Designing an antibody Fv against a bacterial cyclic diguanosine monophosphate-binding protein

Target, the cyclic diguanosine monophosphate-binding protein: MTERRRFSRIIYQAPALIEQGDSVMQATIQDLSLHGLRLQTEDAKSLDLSLPVEVGFSFTQSEQVVQLRASIVLITGNEIRLKINNIDLESISQLKRFIELNVGNDELLHRELEHLANLGEE

Starting heavy chain (HC) and light chain (LC), each numbered sequentially: VH: EVQLVESGGGLVQPGGSLRLSCAASGFTFSGFYLNWVRQAPGKGLEWVGEILGENDGYTTHYAESVKGRFTISRDDSKNSLYLQMNSLKTEDTAVYYCARLRSYIPYPPGTPTGIVPWGQGTTVTVSS VL: DIVMTQTPLSLSVTPGQPASISCKSSQSLVDSNGITYLNWVLQKPGQSPQRLIYEASNRLSGVPDRFSGSGSGTDFTLKISRVEAEDVGVYYCMQTLGLITFGQGTKLEIK

The two are predicted to dock like this:
């Protein structure tokens, strides 16, 4: 049985900040893709699902911050699933690099890059 | 609890100097853009200036009314923001607040969760 | 140098009645990503300011749904559908697109 996904999800655990309005909370990334993130936080219930969030984190061995704006897809207990809406060129370059380094199948990488090109056309 | 607390206000003569401090408790300043805002007696809010984070080289910007006289600095290791006020004028009399006003989230090692409020303010009076 | 102009500068409202505050900016507050950098701030008597609304229409956590923000470009409105005694204070619009500037403030009182 073949599992189908739009984007590969890379398991990656690292601290992140989530901001909504004046509220800032600490979270832990659980996985990420070119399209979304899954995070854990004890303060998930304080988020308004109808409003966007800003997310910040850094990849290991990088001093540069990845910043992105996301919408909340789902909150389940302490888990937050986010869809990336906006991400600047420097941040998307870091995300692309991370995914390229962690995808071990050239066909899968090619498919991911094709989907990313469609996201960037907006 | 997450708080910003201003201190260092007082009475000073025109032409004098004063240094204000803002200390964070319950969270870490590192990476946040921080601002000074003032309010003269019976008047509205007036932005004084800002200091960006480490990743932006701690760049500062000032309102024209204070440029050249006021200097903003920060010490992230002490979770403290400073406002050095020189050549004070009577029109600088105000309650001074520190606040986080812009949305910007750098990498956040160990920052506690919470709403980052405005501080309670510290009063500066410039009079003869 | 973005000028923010509020009208009216003072409101006196019977409890339970609506209130409306206008804010106009000297230039568009919308960036190239379509994000609007207009905020509403309330200062209650004897208190520090607090943000109520960001990005023109997004209420902060804990802000009652009787508060609503609207507008785009240069023209913005804060509405309170039914004013309550706790709503008294001075309301400011604030832009964060450029160097930060505030409107003059609108004092809301109960009559």
């Amino acid at each position: 049985m073949t599992e189908r996904r739009r984007f590969s999800r890379i398991i990656y655990q690292a601290p992140a900040l989530i901001e909504q309005g004046d509220s800032v909370m600490q979270a832990t990334i659980q996985d990420l893709s070119l399209h979304g993130l899954r995070l854990q936080t004890e303060d998930a219930k304080s988020l308004d699902l109808s409003l966007p969030v800003e997310v910040g984190f850094s990849f290991t061995q990088s001093e540069q911050v990845v910043q992105l704006r996301a919408s909340i897809v789902l909150i389940t207990g302490n888990e937050i699933r986010l869809k990336i809406n906006n991400i600047d060129l420097e941040s998307i370059s870091q995300l692309k690099r991370f995914i390229e380094l962690n995808v071990g199948n050239d066909e899968l990488l090619h498919r991911e890059l094709e989907h990313l090109a469609n996201l960037g056309e907006e | 609890e997450v708080q910003l607390v201003e201190s260092g206000g007082g009475l000073v003569q025109p032409g004098g100097s004063l240094r204000l401090s803002c200390a964070a408790s319950g969270f870490t300043f590192s990476g946040f853009y921080l601002n000074w805002v003032r309010q003269a007696p019976g008047k509205g809010l007036e932005w004084v200036g800002e200091i960006l984070g480490e990743n932006d080289g701690y760049t500062t910007h000032y309102a024209e009314s204070v440029k050249g006289r006021f200097t903003i600095s920060r010490d992230d290791s002490k979770n403290s923001l400073y406002l050095q006020m020189n050549s004070l004028k009577t029109e600088d009399t105000a309650v001074y607040y520190c606040a986080r006003l812009r949305s910007y989230i750098p990498y956040p090692p160990g920052t506690p969760t919470g709403i980052v409020p405005w501080g309670q303010g510290t009063t500066v009076t410039v009079s003869s | 140098d973005i000028v923010m102009t509020q009208t009216p500068l003072s409101l006196s409202v019977t409890p339970g009645q609506p209130a409306s505050i206008s804010c106009k900016s000297s230039q568009s507050l919308v960036d190239s990503n379509g994000i609007t950098y207009l905020n509403w701030v309330l200062q209650k008597p004897g208190q520090s300011p607090q943000r109520l609304i960001y990005e023109a229409s997004n209420r902060l956590s804990g802000v009652p749904d009787r508060f609503s923000g609207s507008g785009s470009g240069t023209d913005f409105t804060l509405k309170i559908s039914r004013v309550e005694a706790e709503d008294v204070g001075v309301y400011y619009c604030m832009q964060t697109l450029g160097l930060i500037t505030f409107g003059q403030g609108t004092k809301l009182e109960i009559k």

All the structures and binding effects described here were predicted by computation, and none was measured.

1. The first trial combined HC Y107F and HC V116M, both in CDR-H3. HC Y107 had rested against target S58, while HC V116 had shared a backbone hydrogen bond with target D22. The variant underperformed in silico, so the starting design was kept. No reliable binding pose emerged to explain the result. Removing the tyrosine hydroxyl or replacing the compact valine with a longer side chain could each have been responsible.

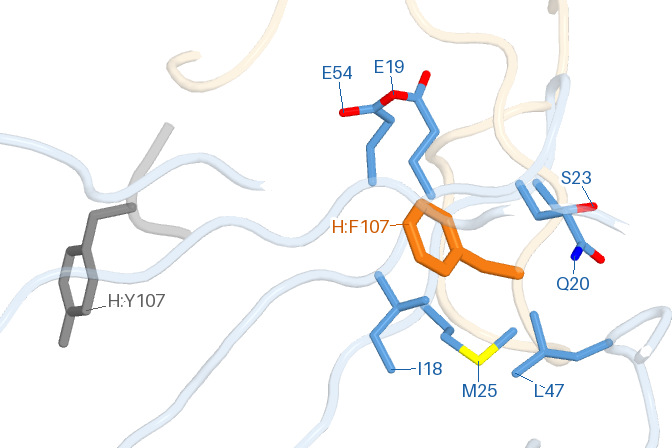
HC Y107F is overlaid on the earlier design's pose near target E19, Q20, S23 and M25, with the old side chain gray, the new one orange and target residues blue. The close-ups each come from a single predicted structure, whose polar contacts are dashed; some don't hold up in repeat predictions, and the text doesn't count them.

2. HC R100M and LC I35P were tried together. HC R100, in CDR-H3, had formed a salt bridge with target E19, and LC I35, in CDR-L1, had lain against target R69. This pair ranked worse than the starting design and was dropped. The complex could not be modelled with confidence. Methionine has no charge to pair with a glutamate, which is a plausible cost, but proline may also have distorted the LC loop.

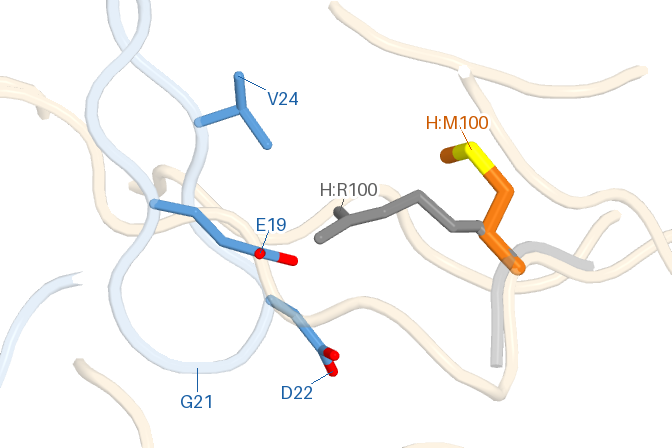
HC R100M is overlaid on the earlier design's pose beside target E19, G21, D22 and V24.

3. HC I105Y was made alone. This CDR-H3 isoleucine had nestled among target L17, E19, E54 and G56, with its backbone hydrogen-bonded to target Q67. Predicted affinity fell, and the starting design remained the best design so far. The variant had no dependable pose, but a reasonable inference is that the aromatic ring was too bulky for a site that accommodated a branched aliphatic side chain.

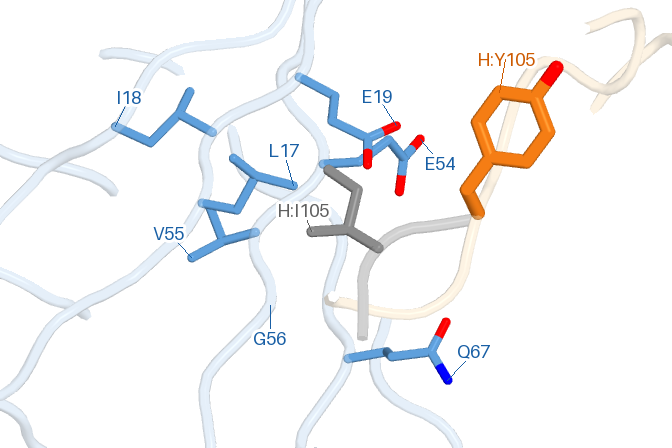
HC I105Y is shown among target L17, E19, E54, G56 and Q67.

4. HC Y104H changed the neighbouring CDR-H3 residue, a tyrosine that had leaned on target Q67. The variant ranked far better and became the best design so far. The histidine only grazed target E19 and Q67. Elsewhere, LC N33 gained contact with target N86, while HC T113 lost its hydrogen bond to the target Q26 backbone and its interactions with target D43. These contacts do not readily explain so large a gain, though the smaller ring may have let the loop settle more comfortably.

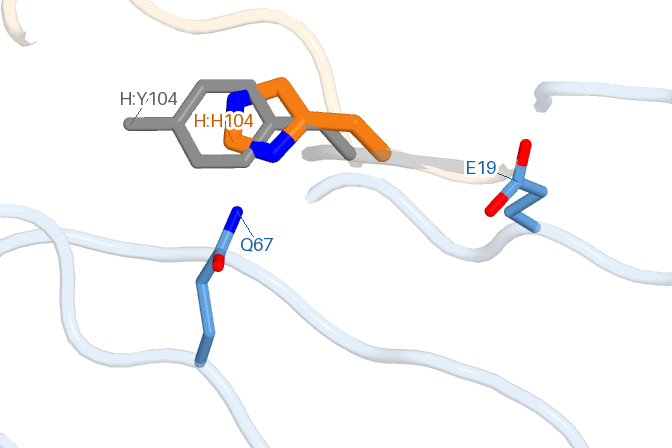
HC Y104H is shown beside target E19 and Q67.

5. HC R100K was paired with LC E55Q. HC R100 had made the salt bridge to target E19. LC E55, in CDR-L2, had made another to target R69 while lying near the like charge of target E54. The combination was predicted to be strongly deleterious and was discarded. No trustworthy pose was obtained. Lysine keeps the positive charge but lacks arginine's reach and hydrogen-bonding geometry, and glutamine gives up a salt bridge along with the repulsion, so either change could have hurt.

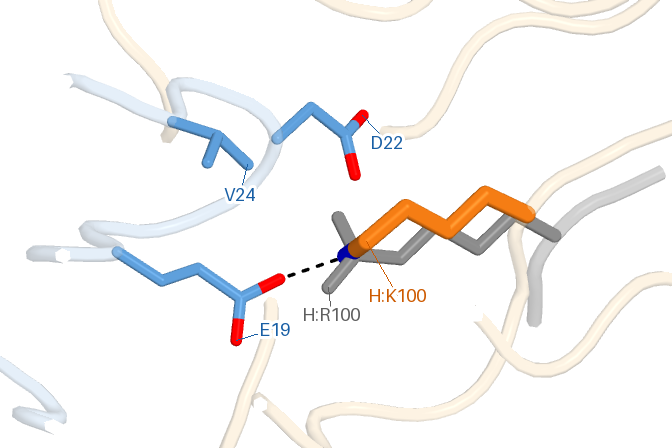
HC R100K is shown with target E19, D22 and V24.

6. This trial introduced HC F29L and HC S103Q. HC F29, in CDR-H1, had made no lasting contact with the target, whereas HC S103, in CDR-H3, had hydrogen-bonded to target E19. The modelled interface improved, and both changes were carried forward. HC Q103 lay against target G21 and hydrogen-bonded to its backbone and to target D22. LC R51 gained packing against target D22, and LC N33 lost contact with target N86. Since HC L29 also stayed out of the interface, glutamine's longer reach is the likelier explanation, although neither change was tested alone.

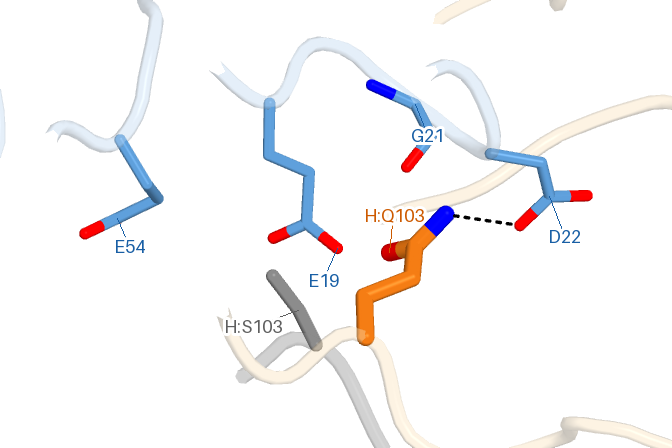
HC S103Q is shown near target E19, G21, D22 and E54.

7. HC Q103N was combined with HC I105Y. The glutamine had engaged target G21 and D22, and the isoleucine had sat against target L17, E19, E54, V55 and G56. Predicted affinity fell sharply, so neither change was kept. The binding pose was too uncertain to interpret. Tyrosine at HC 105 had already been unfavourable alone, and the shorter asparagine may have added to the cost by falling short of glutamine's partners.

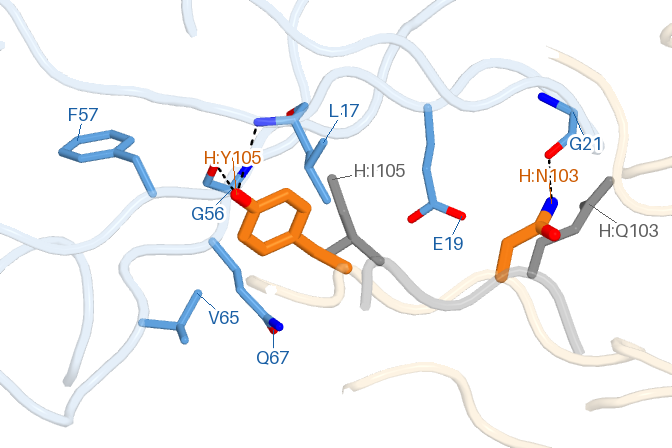
HC I105Y and HC Q103N are shown with target L17, E19, G21, G56 and Q67.

8. HC I105L replaced the same isoleucine, which had contacted target L17, E19, E54, V55 and G56, with its isomer. The change was predicted to be neutral, and isoleucine was retained. Leucine preserved these contacts except the one with target G56. Taken with the tyrosine result, this suggests that size and aliphatic character mattered more here than the position of the branch.

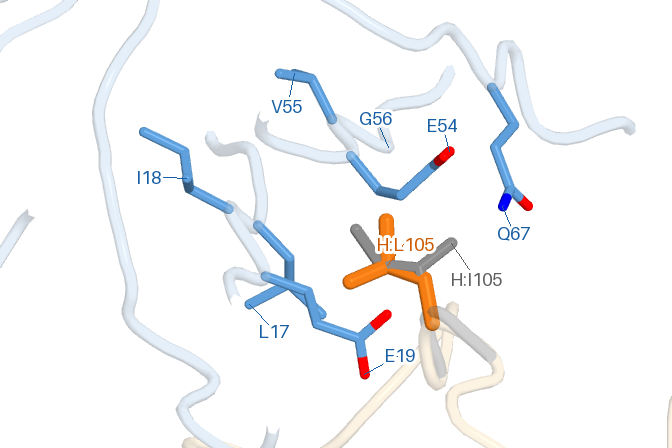
HC I105L is shown among target L17, E19, E54, V55 and G56.

9. HC H104G and LC L60Q came next. The histidine had lightly brushed target E19 and Q67, and LC L60, in CDR-L2, had rested on target D22. The variant underperformed the best design so far by a wide margin in silico and was set aside. It yielded no convincing pose. Glycine may have made CDR-H3 too flexible, or glutamine may have disturbed the packing that leucine supplied.

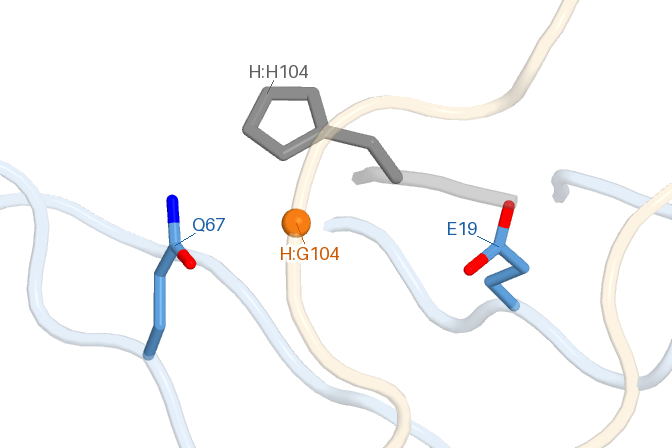
HC H104G is overlaid on the earlier design's pose beside target E19 and Q67.

10. LC Y54F removed the hydroxyl from a framework tyrosine that had touched target G21 and hydrogen-bonded to its backbone. The modelled interface deteriorated markedly, so tyrosine stayed. Phenylalanine still touched target G21, but the hydrogen bond was gone, and HC Q103 no longer packed against that glycine. Because this change was made alone, it points to the hydroxyl as an important anchor on the target's G21–D22 loop.

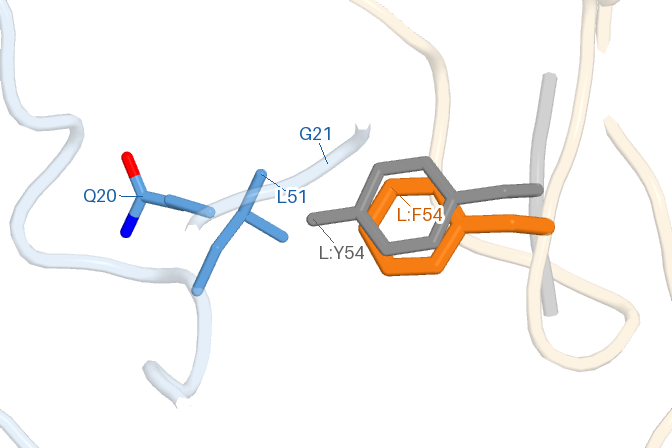
LC Y54F is shown near target Q20, G21 and L51.

11. HC Q103S restored the original serine and was accompanied by HC T111G, also in CDR-H3. The glutamine had hydrogen-bonded to target G21 and D22, while the threonine had only skimmed target Q26. The pair ranked worse and was not adopted. Serine returned to its hydrogen bond with target E19, the backbone of HC G111 bonded to target Q26, and HC P106 lost contact with target V24. The result fits a preference for glutamine at HC 103, although the flexible glycine may have contributed.

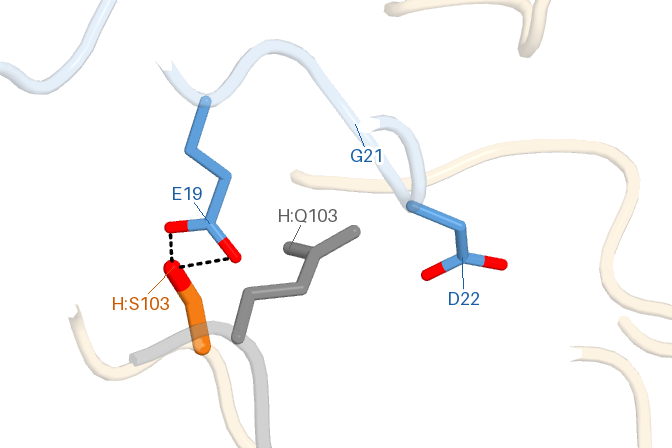
HC Q103S is shown beside target E19, G21 and D22.

12. HC Q103P and HC H104Y altered adjacent residues. The glutamine had held target G21 and D22, and the histidine had made glancing contact with target E19 and Q67. Predicted affinity fell steeply, leaving the best design so far unchanged. Proline hardly reached target E19, to which the tyrosine's backbone formed a hydrogen bond. HC T111 and HC T113 gained contact with target L17 and M25, respectively, while HC P109 lost target L17. The likely costs were the missing glutamine hydrogen bonds and the reversal of the favourable change from trial 4.

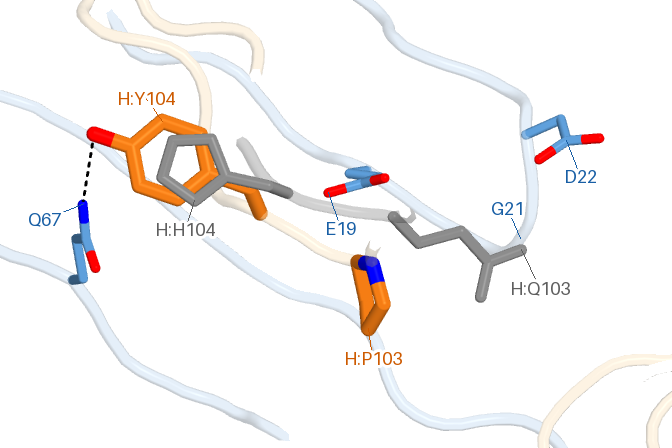
HC Q103P and HC H104Y are shown with target E19, G21, D22 and Q67.

13. HC I105Y was tried with HC P106Y. The isoleucine had occupied its site on target L17, E19 and E54 to G56, and the proline had touched target L17 and V24. Together they were predicted to be highly deleterious, and both were rejected. No pose could be assigned with confidence. Every variant with tyrosine at HC 105 had now ranked worse, consistent with crowding, and losing the proline may also have loosened the loop.

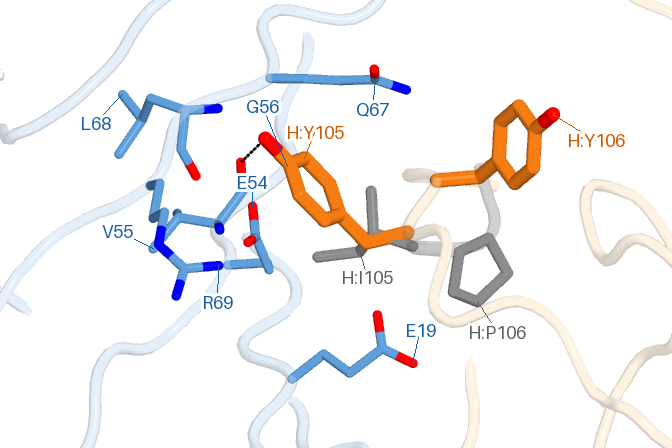
HC I105Y and HC P106Y are shown near target E19, E54, G56, Q67 and R69.

14. HC P109A and HC G114S were made further along CDR-H3. The proline had contacted target L17, and the glycine had shared a backbone hydrogen bond with target V24. The variant outperformed the best design so far in silico, and both changes were kept. HC A109 made no persistent contact, while the backbone of HC S114 bonded to target S23. HC Y107 gained contact with target L17 and LC N33 with target N86, although LC R51 lost its packing against target D22. The loop may have shifted into a better fit, but the credit cannot be assigned to either change.

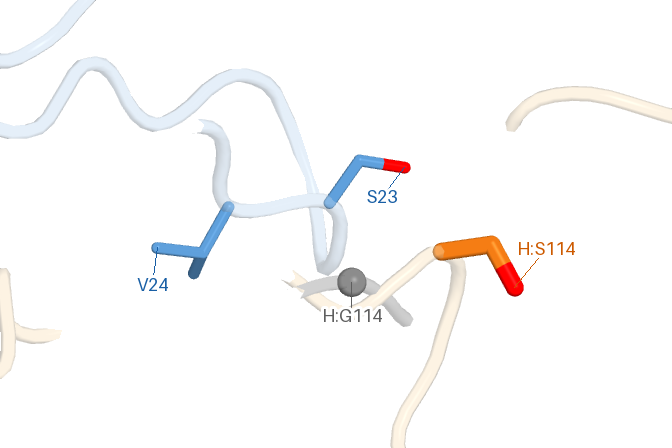
HC G114S is shown beside target S23 and V24.

The best design overall came from trial 14 and carried HC F29L, S103Q, Y104H, P109A and G114S. It ranked far better than the starting design, and its interface was predicted with confidence.

Final design: VH: EVQLVESGGGLVQPGGSLRLSCAASGFTLSGFYLNWVRQAPGKGLEWVGEILGENDGYTTHYAESVKGRFTISRDDSKNSLYLQMNSLKTEDTAVYYCARLRQHIPYPAGTPTSIVPWGQGTTVTVSS VL: DIVMTQTPLSLSVTPGQPASISCKSSQSLVDSNGITYLNWVLQKPGQSPQRLIYEASNRLSGVPDRFSGSGSGTDFTLKISRVEAEDVGVYYCMQTLGLITFGQGTKLEIK

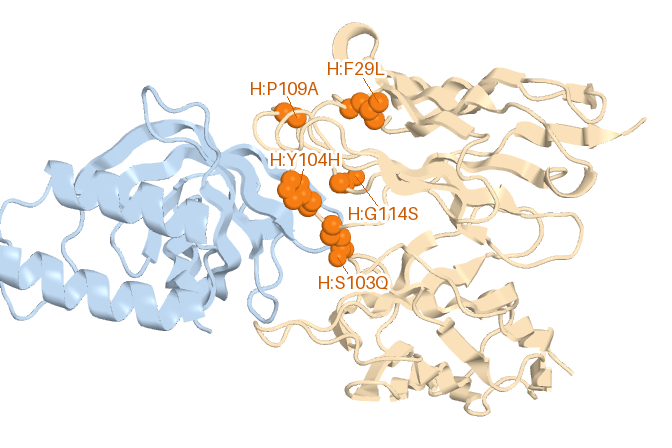
The whole final complex is shown with the target pale blue, the binder pale orange and the side chains that differ from the start as orange spheres.

Against this target, the predictions favoured a CDR-H3 that laid nonpolar side chains across the strands around target L17 and G56. HC 105 suited a medium-sized aliphatic residue, either isoleucine or leucine. Beside it, HC P106 covered target L17 and V24, and HC Y107 spread over target A16, L17, G56 to S58 and V65, hydrogen-bonding to the S58 backbone. Histidine was much preferred to tyrosine at HC 104, and in the final model it hydrogen-bonded to target Q67.

Around this patch, the predictions favoured well-placed polar groups. Glutamine at HC 103 and tyrosine at LC 54 hydrogen-bonded to the target's G21–D22 loop, while the backbone of HC T113 and S114 engaged target V24 and S23. The best design also retained salt bridges from HC R100 to target E19, LC R51 to target D22 and LC E55 to target R69.

The clearest predicted liabilities were tyrosine at HC 105 and loss of the LC Y54 hydroxyl. Replacing HC R100 or LC E55, shortening HC Q103, putting glycine at HC 104 and removing the HC Y107 hydroxyl also appeared unfavourable, though each was tested only alongside another change.